# Interface substitutions in a minibinder against a Ruegeria DUF1223 protein

The starting design was a 75-residue minibinder that laid its second and third helices across a surface made mostly of loops on a DUF1223 domain-containing protein from Ruegeria.

Target sequence: MVRIAPAAVFASLLCATTVAAESDPVVVELFTSQGCSACPPADRLMHDLAQREDVIGLALHVDYWDYIGWKDEFADPSHTERQRDYARQAGRSMIFTPQMVVNGQQDVVGAHVYELNQLIDAHLTAAAEAEVVATRTGSEVLVDVTPVELPEGEAYDVRVVQYTPMRHASIRRGELAGYEMEYANVVESWHIAGQWDGAASQQFSVKLTADLPAVALIQRVGHGPIVAAARVK

Starting binder: MSAVERRREEIRREILEIAAEVLALALPADREVLRKQAEAFLDALEEADEITVEAPLRQMKHLRAMYQEERRKRQ

Predicted structure:
Amino acid sequence: MVRIAPAAVFASLLCATTVAAESDPVVVELFTSQGCSACPPADRLMHDLAQREDVIGLALHVDYWDYIGWKDEFADPSHTERQRDYARQAGRSMIFTPQMVVNGQQDVVGAHVYELNQLIDAHLTAAAEAEVVATRTGSEVLVDVTPVELPEGEAYDVRVVQYTPMRHASIRRGELAGYEMEYANVVESWHIAGQWDGAASQQFSVKLTADLPAVALIQRVGHGPIVAAARVK
Amino acid sequence: MSAVERRREEIRREILEIAAEVLALALPADREVLRKQAEAFLDALEEADEITVEAPLRQMKHLRAMYQEERRKRQ
Repeated sequence: MVRIAPAAVFASLLCATTVAAESDPVVVELFTSQGCSACPPADRLMHDLAQREDVIGLALHVDYWDYIGWKDEFADPSHTERQRDYARQAGRSMIFTPQMVVNGQQDVVGAHVYELNQLIDAHLTAAAEAEVVATRTGSEVLVDVTPVELPEGEAYDVRVVQYTPMRHASIRRGELAGYEMEYANVVESWHIAGQWDGAASQQFSVKLTADLPAVALIQRVGHGPIVAAARVK
Repeated sequence: MSAVERRREEIRREILEIAAEVLALALPADREVLRKQAEAFLDALEEADEITVEAPLRQMKHLRAMYQEERRKRQ
């Protein structure tokens, strides 16, 4: 009589959840221009940011240097208006380049690498307030948002941003005459997917207009904090 | 001292003078940003060559004009 009771408890894969847990990347928005003499060091730093998996670096070209002898073909008035919205949120009347905005919250003027890295590290170690997963099929993106710890009574804009990983410019006139520049992650378009109340998990969809890489941004209404971001997979 | 280095020194003084003028009129919320922007133009000046040495001063003058216009809009 053989009594064999194999208690084959396959190891619970509870530890596997730590492998699947991804912290959201920190979003760094650089407001810049081909017509800005102070901008090249920040533009070069964006190349380094673009290589980091824990950072979403986005270059937004503004239009208010265009009349000083060189029109920046990457400029979009909506980027200038976005910068003005951030300034108004901060109680400022002034916009400037180069400016790096971290998760829509703090900013760094210029290419102050140490200060920028301290902000990025602080945001990387902060507790998540929300999570986002964005997936693409053809031209459609599905954006799944999940609350983690959000304040009551706020609303969030759900946007998808498309960018070109590398653009080149031969600057023949103006403040940077003679420069050959390469620009990382140049923002091309913004797509509004909807508005989220932060109360429960919700899915949004949006159609994209180009075959370009994209990121989803979940930002408190009024150009407040970016509470979650993800590359579209 | 080369001609470009002499010009750079003149431009540095002019940028500092414009910065002092703008900061004296700055709203409290704008002061740190304006100071940091002036520093960024000074840094660009130090890296400029004979082709680009005038650019930081032109942009500093434009910064002053932009700030003065923004102040007028809010009055």

On helix 2, binder Asp30 hydrogen-bonded to target Ser93, binder Gln37 reached the backbone of target Thr97, and binder Phe41 rested against target Ala38 and Trp65. On helix 3, binder Gln59 hydrogen-bonded to the target loop spanning Gly35 to Ser37, and binder Arg58 formed a salt bridge with target Glu175.

All structures and effects described here are computed predictions that have not been verified by experiment.

## Ala44Ser and His62Lys

Ala44Ser with His62Lys, when compared with the starting design, produced equivalent predicted binding. On helix 2, alanine had rested against target Ser37 and Ala38, which serine only grazed. On helix 3, lysine kept the histidine's contact with target Trp65 but lost Ile68 and the hydrogen bond to target Tyr67. Those interactions appeared dispensable here, and the starting design remained the running best.

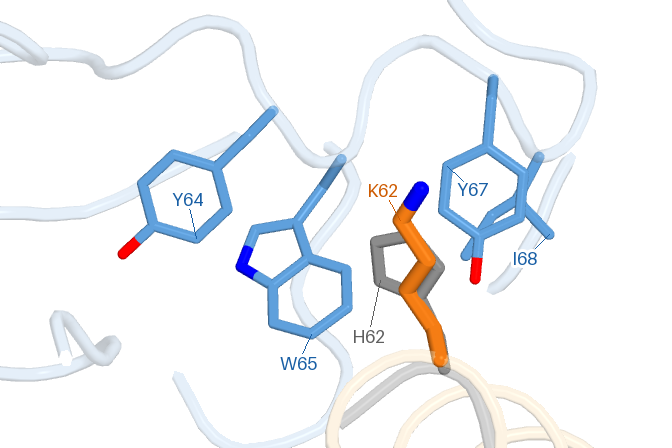
His62Lys beside target Tyr64, Trp65, Tyr67 and Ile68, with the old side chain in gray, the new one in orange and target residues in blue. These views use one predicted model apiece and draw its polar contacts as dashes; the text follows the consensus of the predictions, so the two can differ.

## Phe41Leu and Gln59His

With Phe41Leu and Gln59His, predicted binding moved downward. Leucine, smaller than phenylalanine, lost target Trp65 and scarcely reached Ala38. Histidine lay against Trp65 but made none of the glutamine's hydrogen bonds to target Gly35 and Ser37. Either the lost aromatic packing or the lost polar anchoring could have been responsible, and neither substitution was kept.

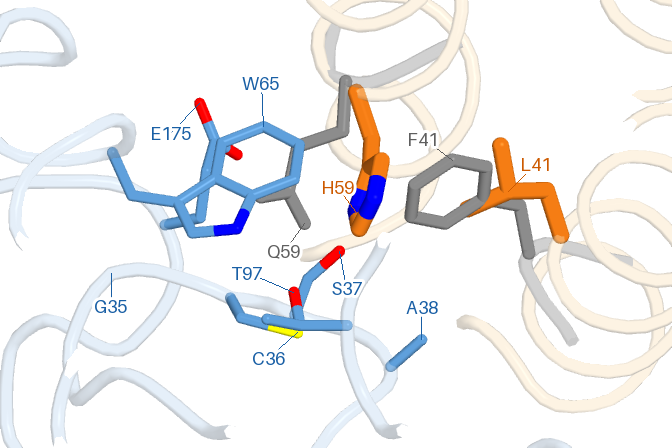
Gln59His and Phe41Leu with target Gly35, Ser37, Ala38 and Trp65.

## Asp30Ser and Gln59Ser

The Asp30Ser and Gln59Ser changes decreased the binder's predicted affinity. Serine at position 30 preserved the hydrogen bonds to target Ser93, although binder Arg74 lost contact with that residue. Serine at 59 still bonded to the side chain of target Ser37, but was apparently too short to reach the loop's backbone. That loss was a plausible cause, though the pairing left it unproven. The candidate was dropped.

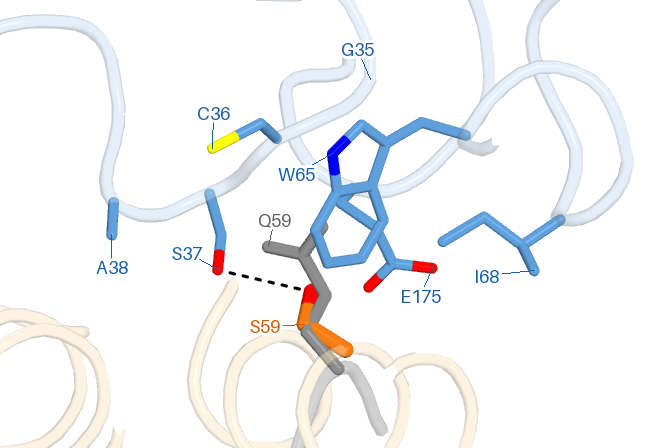
Gln59Ser with target Gly35, Cys36, Ser37 and Trp65.

## Arg58His and Gln59Leu

The candidate carrying Arg58His and Gln59Leu was predicted to be a severely compromised binder. It could not be placed reliably on the target, so there were no new contacts to interpret. On chemical grounds, leucine's side chain cannot replace the glutamine's hydrogen bonds, and a mostly neutral histidine is a poor substitute for arginine opposite target Glu175. The running best stood.

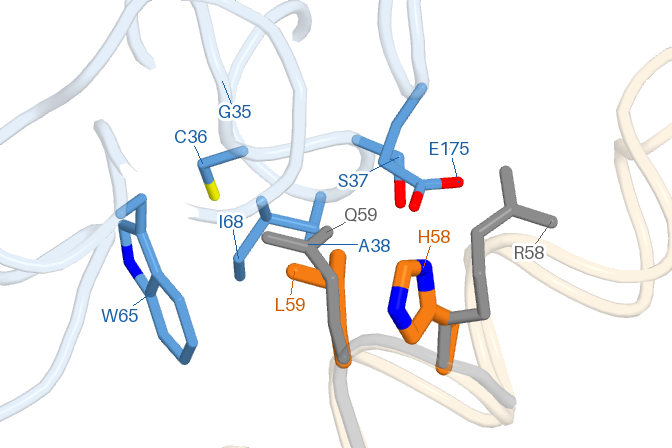
Gln59Leu and Arg58His with target Gly35, Ser37, Trp65 and Glu175.

## Ala55Ser and Glu70Asp

When Ala55Ser and Glu70Asp were applied, binding was expected to persist about unchanged. Both lay on helix 3. Serine added hydrogen bonds to the backbone and side chain of target Glu175, while the shorter aspartate largely withdrew from target Ser93. The effects may have cancelled, or the new bonds may simply have replaced bonds to water. Neither substitution was carried forward.

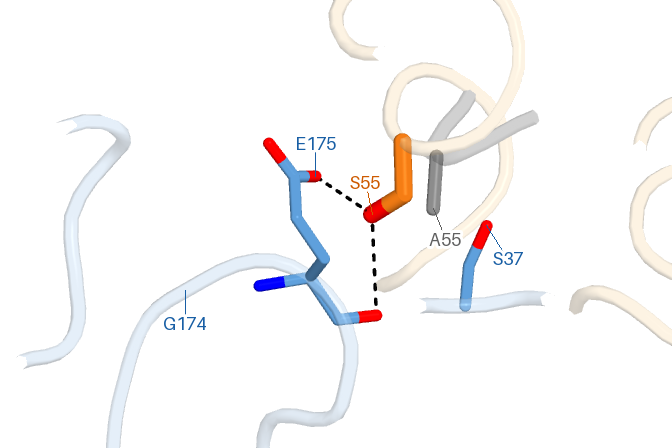
Ala55Ser with target Ser37, Gly174 and Glu175.

## Leu27Val and Ala55Val

Leu27Val with Ala55Val was computed to be neutral for binding. Binder Leu27, in a loop, had only brushed target Ser93, and valine there found no lasting partner. Valine at 55 kept target Glu175 and added Ser37, while binder Gln59 lost its contact with Glu175. The extra packing brought no evident benefit, and the pair was set aside.

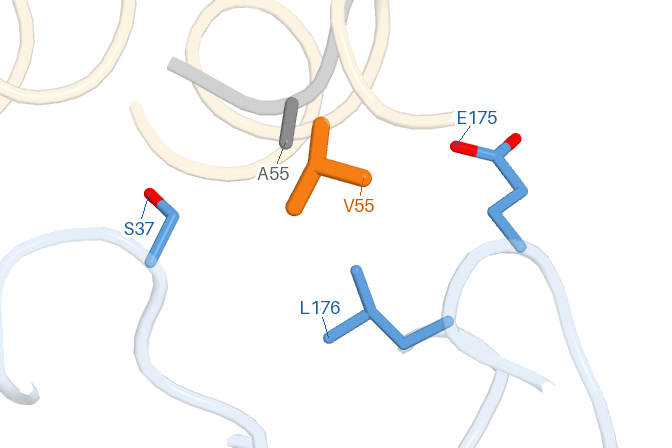
Ala55Val with target Ser37, Glu175 and Leu176.

## Gln59Asp

Gln59Asp, when compared with the running best, produced tighter predicted binding. Aspartate gave up target Gly35, Cys36 and Glu175, but held the backbone and side chain of Ser37, stayed against Trp65 and gained a hydrogen bond to target Tyr67. Neighbouring binder Arg58 also formed hydrogen bonds to that tyrosine.

A compact carboxylate probably suited this cluster of hydrogen-bond donors better than the longer amide did. Histidine and serine had both missed the Ser37 backbone, and leucine has no side-chain acceptor. This candidate became the running best.

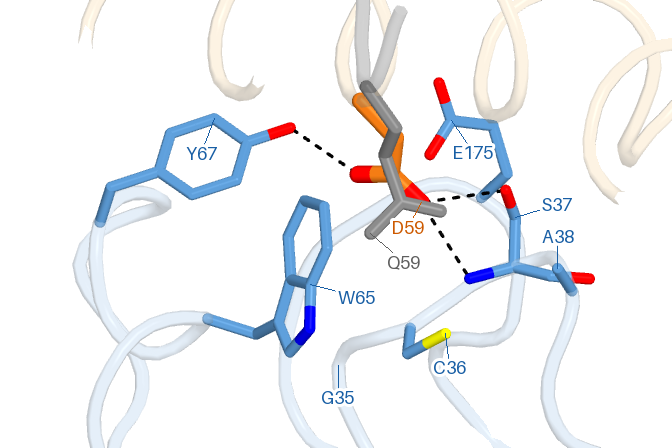
Gln59Asp with target Gly35, Ser37, Trp65 and Tyr67.

## Gln37Asn and Ala40Gly

With Gln37Asn and Ala40Gly on helix 2, predicted binding moved upward. Asparagine retained target Phe96 and the hydrogen bond to the Thr97 backbone, and added contact with Met94. Glycine, like alanine, hardly met target Ala38. Elsewhere, binder Arg58 gained a bond to the backbone of target Gly35, while binder Asp59 lost its bond to target Tyr67.

Smaller residues may have let the helix settle differently, but neither substitution could be credited alone. Both were carried forward.

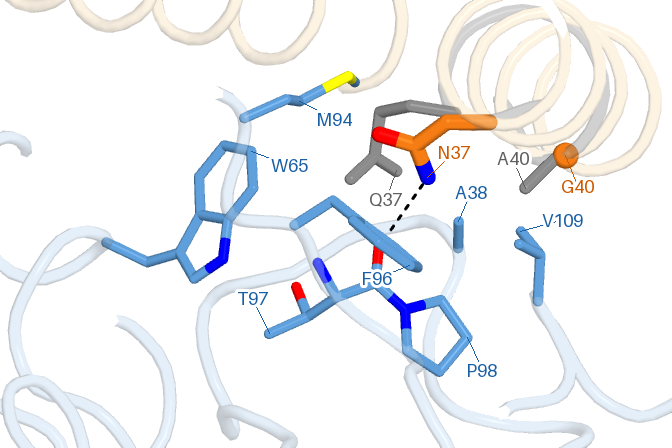
Gln37Asn and Ala40Gly with target Ala38, Met94, Phe96 and Thr97.

## Lys36Gln and Ala44Asn

The Lys36Gln and Ala44Asn changes decreased the binder's modelled affinity. In the running best, Lys36 on helix 2 lay across target Val109, a strand residue, and formed a salt bridge with Glu115 on a target helix. Glutamine preserved the packing but lacked the charge. Asparagine at 44 lost target Ser37, and binder Phe41 came away from target Trp65. Either substitution could have contributed, and both were discarded.

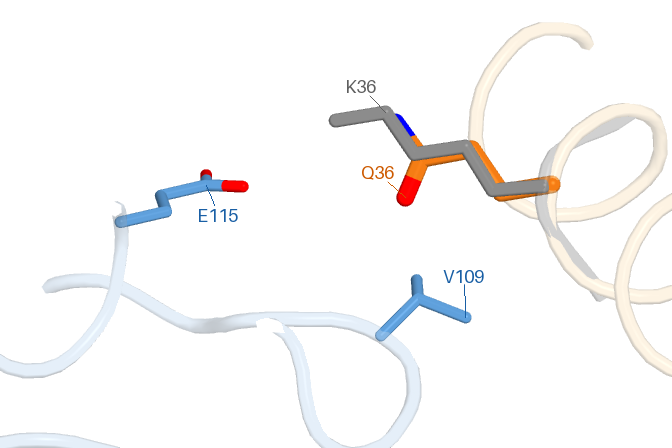
Lys36Gln with target Val109 and Glu115.

## Ala44Leu

The Ala44Leu candidate was predicted to behave much like the running best. Leucine touched target Ser37 as alanine had. Binder Ala29 and Glu70 gained contacts, while binder Phe41 lost its packing and Lys36 lost its salt bridge. The gains may have offset the losses, which suggested that the bridge was not indispensable in every setting. Alanine was retained.

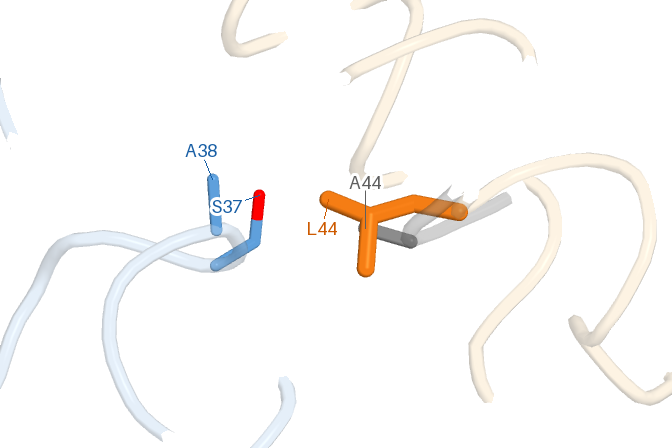
Ala44Leu with target Ser37 and Ala38.

## Lys36His and Thr52Tyr

When Lys36His and Thr52Tyr were applied, binding was expected to weaken. On helix 3, tyrosine exchanged the threonine's contact with target Glu175 for Leu176, Ala177 and Tyr179, including a hydrogen bond to the Ala177 backbone. Histidine stayed on target Val109 without bridging to Glu115, and binder Arg58 lost its side-chain hydrogen bonds to target Gly35 and Tyr67. The tyrosine's broader footprint apparently did not make up for these losses, and the pair was dropped.

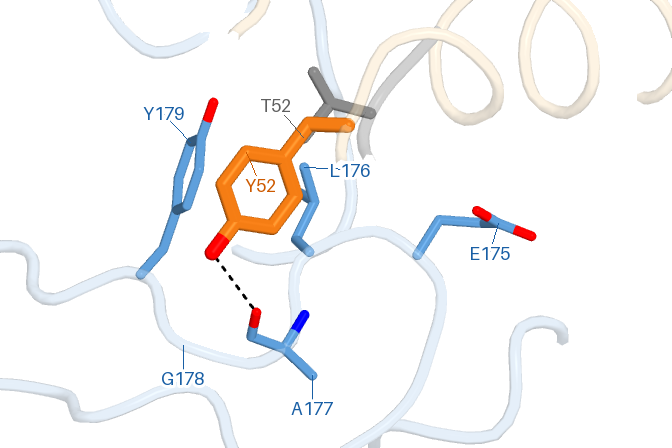
Thr52Tyr with target Glu175, Leu176, Ala177 and Tyr179.

## Lys36Thr and Arg58Asn

Lys36Thr with Arg58Asn was computed to be strongly destabilizing for binding. Threonine still met target Val109, and asparagine hydrogen-bonded to target Glu175, but the salt bridges to Glu115 and Glu175 were gone. So were the arginine's contacts with target Gly35 and Ile68. Removing long, positive side chains from both helices was a likely cause, though their shares could not be separated. The running best was unchanged.

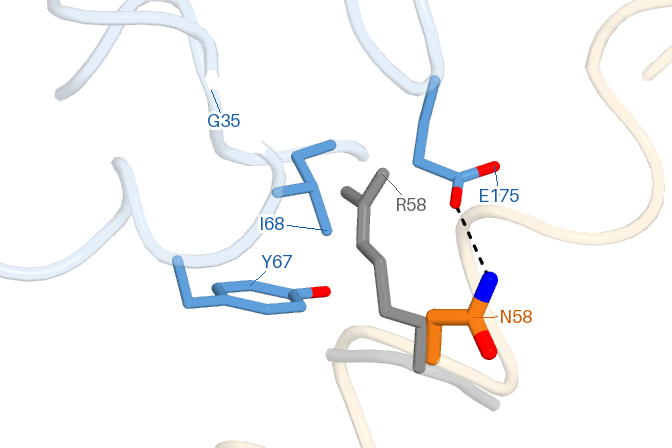
Arg58Asn with target Gly35, Tyr67, Ile68 and Glu175.

## Val33Gly and Arg74Ile

Val33Gly with Arg74Ile produced tighter modelled binding than the running best. On helix 2, valine had contacted target Arg92, Met94, Phe96 and Val109, and glycine kept very little of this. On helix 3, isoleucine gave up the arginine's hydrogen bonds to target Arg92 and Ser93.

These local losses did not explain the improvement. Binder Leu34 and Leu63 did shift from target Met94 to Phe96, and binder Ala29 met target Arg92, so reduced bulk may have allowed a better fit around this loop. Both substitutions joined the running best.

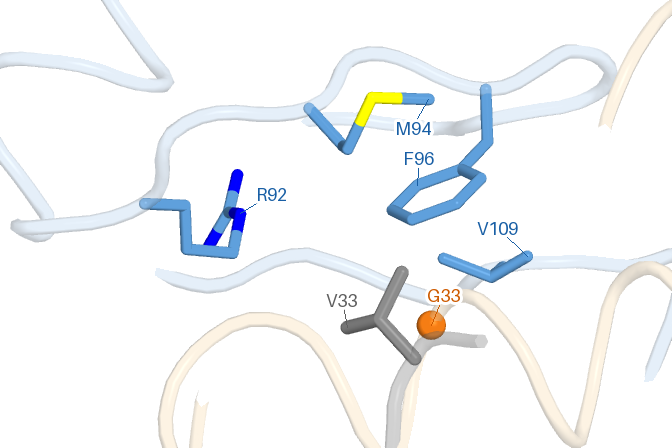
Val33Gly with target Arg92, Met94, Phe96 and Val109.

## Asn37Gln

With Asn37Gln, which restored the original residue, predicted binding showed no clear movement. Both amides lay against target Phe96 and hydrogen-bonded to the Thr97 backbone, so the site appeared to accept either length in this background. The running best kept asparagine.

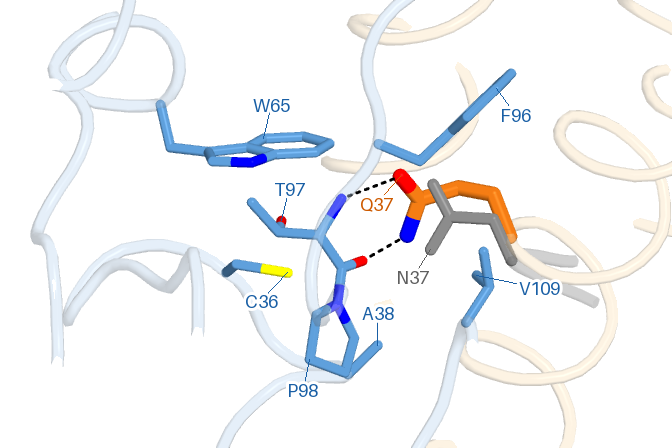
Asn37Gln with target Phe96, Thr97 and Pro98.

## Lys36Tyr

The Lys36Tyr change greatly decreased the binder's predicted affinity. Tyrosine kept target Val109 and added His112, but could not form the salt bridge to Glu115. Binder Leu34 and Leu63 also lost their hold on target Phe96.

This substitution isolated position 36, and it agreed with the paired candidates that had removed the lysine. Because Ala44Leu had lost the bridge without penalty, the size of this drop probably reflected disturbed packing as well as lost charge. Lysine stayed.

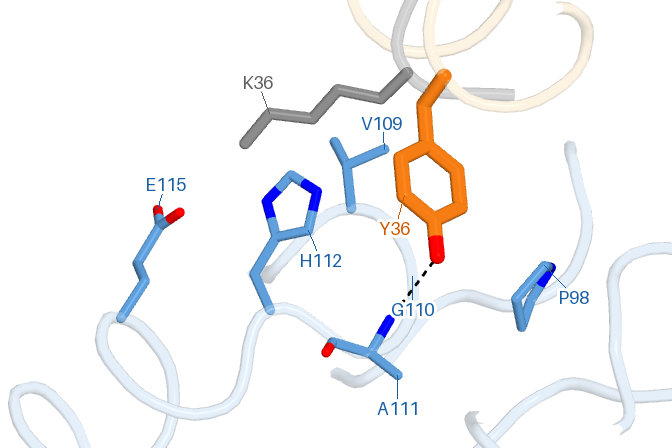
Lys36Tyr with target Val109, His112 and Glu115.

## Asn37Gln and Tyr67Gln

The candidate carrying Asn37Gln and Tyr67Gln was predicted to be an improved binder. Position 37 kept its contacts with target Phe96 and Thr97. At binder position 67 on helix 3, glutamine rested against target Met94 as tyrosine had. Binder Leu34 regained Met94 and binder Asp30 added target Arg92, while binder Arg58 and Leu63 lost some packing.

Since Asn37Gln alone had been neutral on the same running best, the gain pointed to Tyr67Gln, at least alongside Gln37. A slimmer side chain may have eased crowding around Met94, though the contacts did not establish this. Both substitutions were kept.

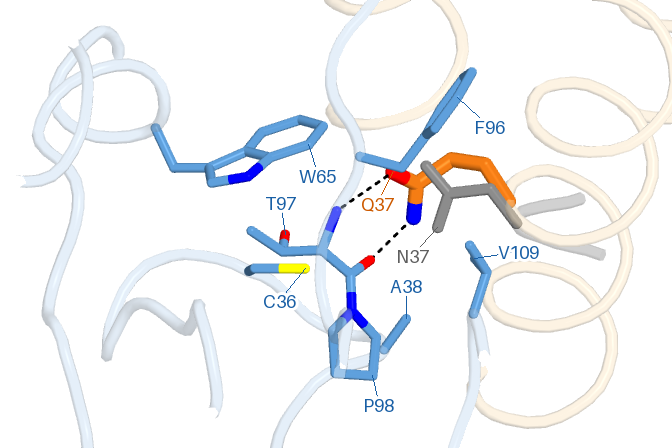
Asn37Gln with target Trp65, Phe96, Thr97 and Val109.

## The resulting design and what the target favors

That last candidate was the best overall, with far better predicted binding than the start and a confidently modelled interface. It carried Val33Gly, Ala40Gly, Gln59Asp, Tyr67Gln and Arg74Ile, with position 37 back at glutamine.

Final binder: MSAVERRREEIRREILEIAAEVLALALPADREGLRKQAEGFLDALEEADEITVEAPLRDMKHLRAMQQEERRKIQ

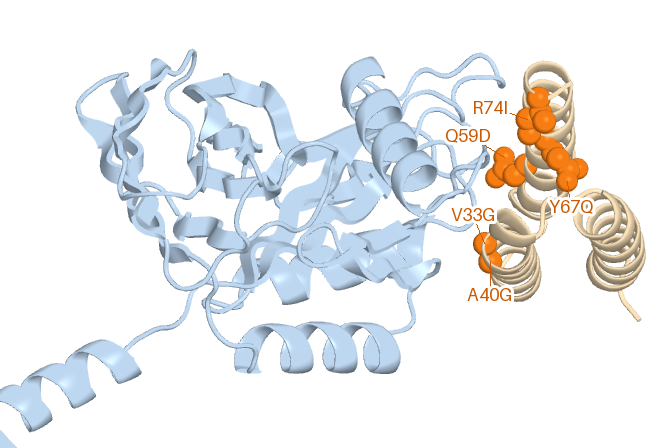
The whole final complex, with the target in pale blue, the binder in pale orange and side chains that differ from the start as orange spheres.

The predictions favored polar anchors that reached the backbone of the target's loops. Aspartate at binder position 59, facing target Ser37, had the most direct support. An amide of either length at 37 held target Thr97, and binder Asp30 bonded to target Ser93 and Met94. Around these anchors, binder Leu34 covered target Met94 and Phe96, while binder Phe41 and His62 lay against target Trp65.

They also favored lysine at binder position 36, where it could span target Val109 and reach Glu115. Arginine at 58 was preferred too, although it was replaced only in paired substitutions. Glutamine was favored over tyrosine at binder position 67, whereas glycine at 33 and 40 and isoleucine at 74 were supported only as members of pairs.

The changes to avoid, on these predictions, were replacing Lys36 with an uncharged or aromatic residue, removing the positive charges at 36 and 58 together, and giving position 59 a side chain unable to bond to the target's Ser37 backbone. Candidates with larger residues at binder positions 44, 52 or 55 showed no predicted advantage, even where they touched more of the target.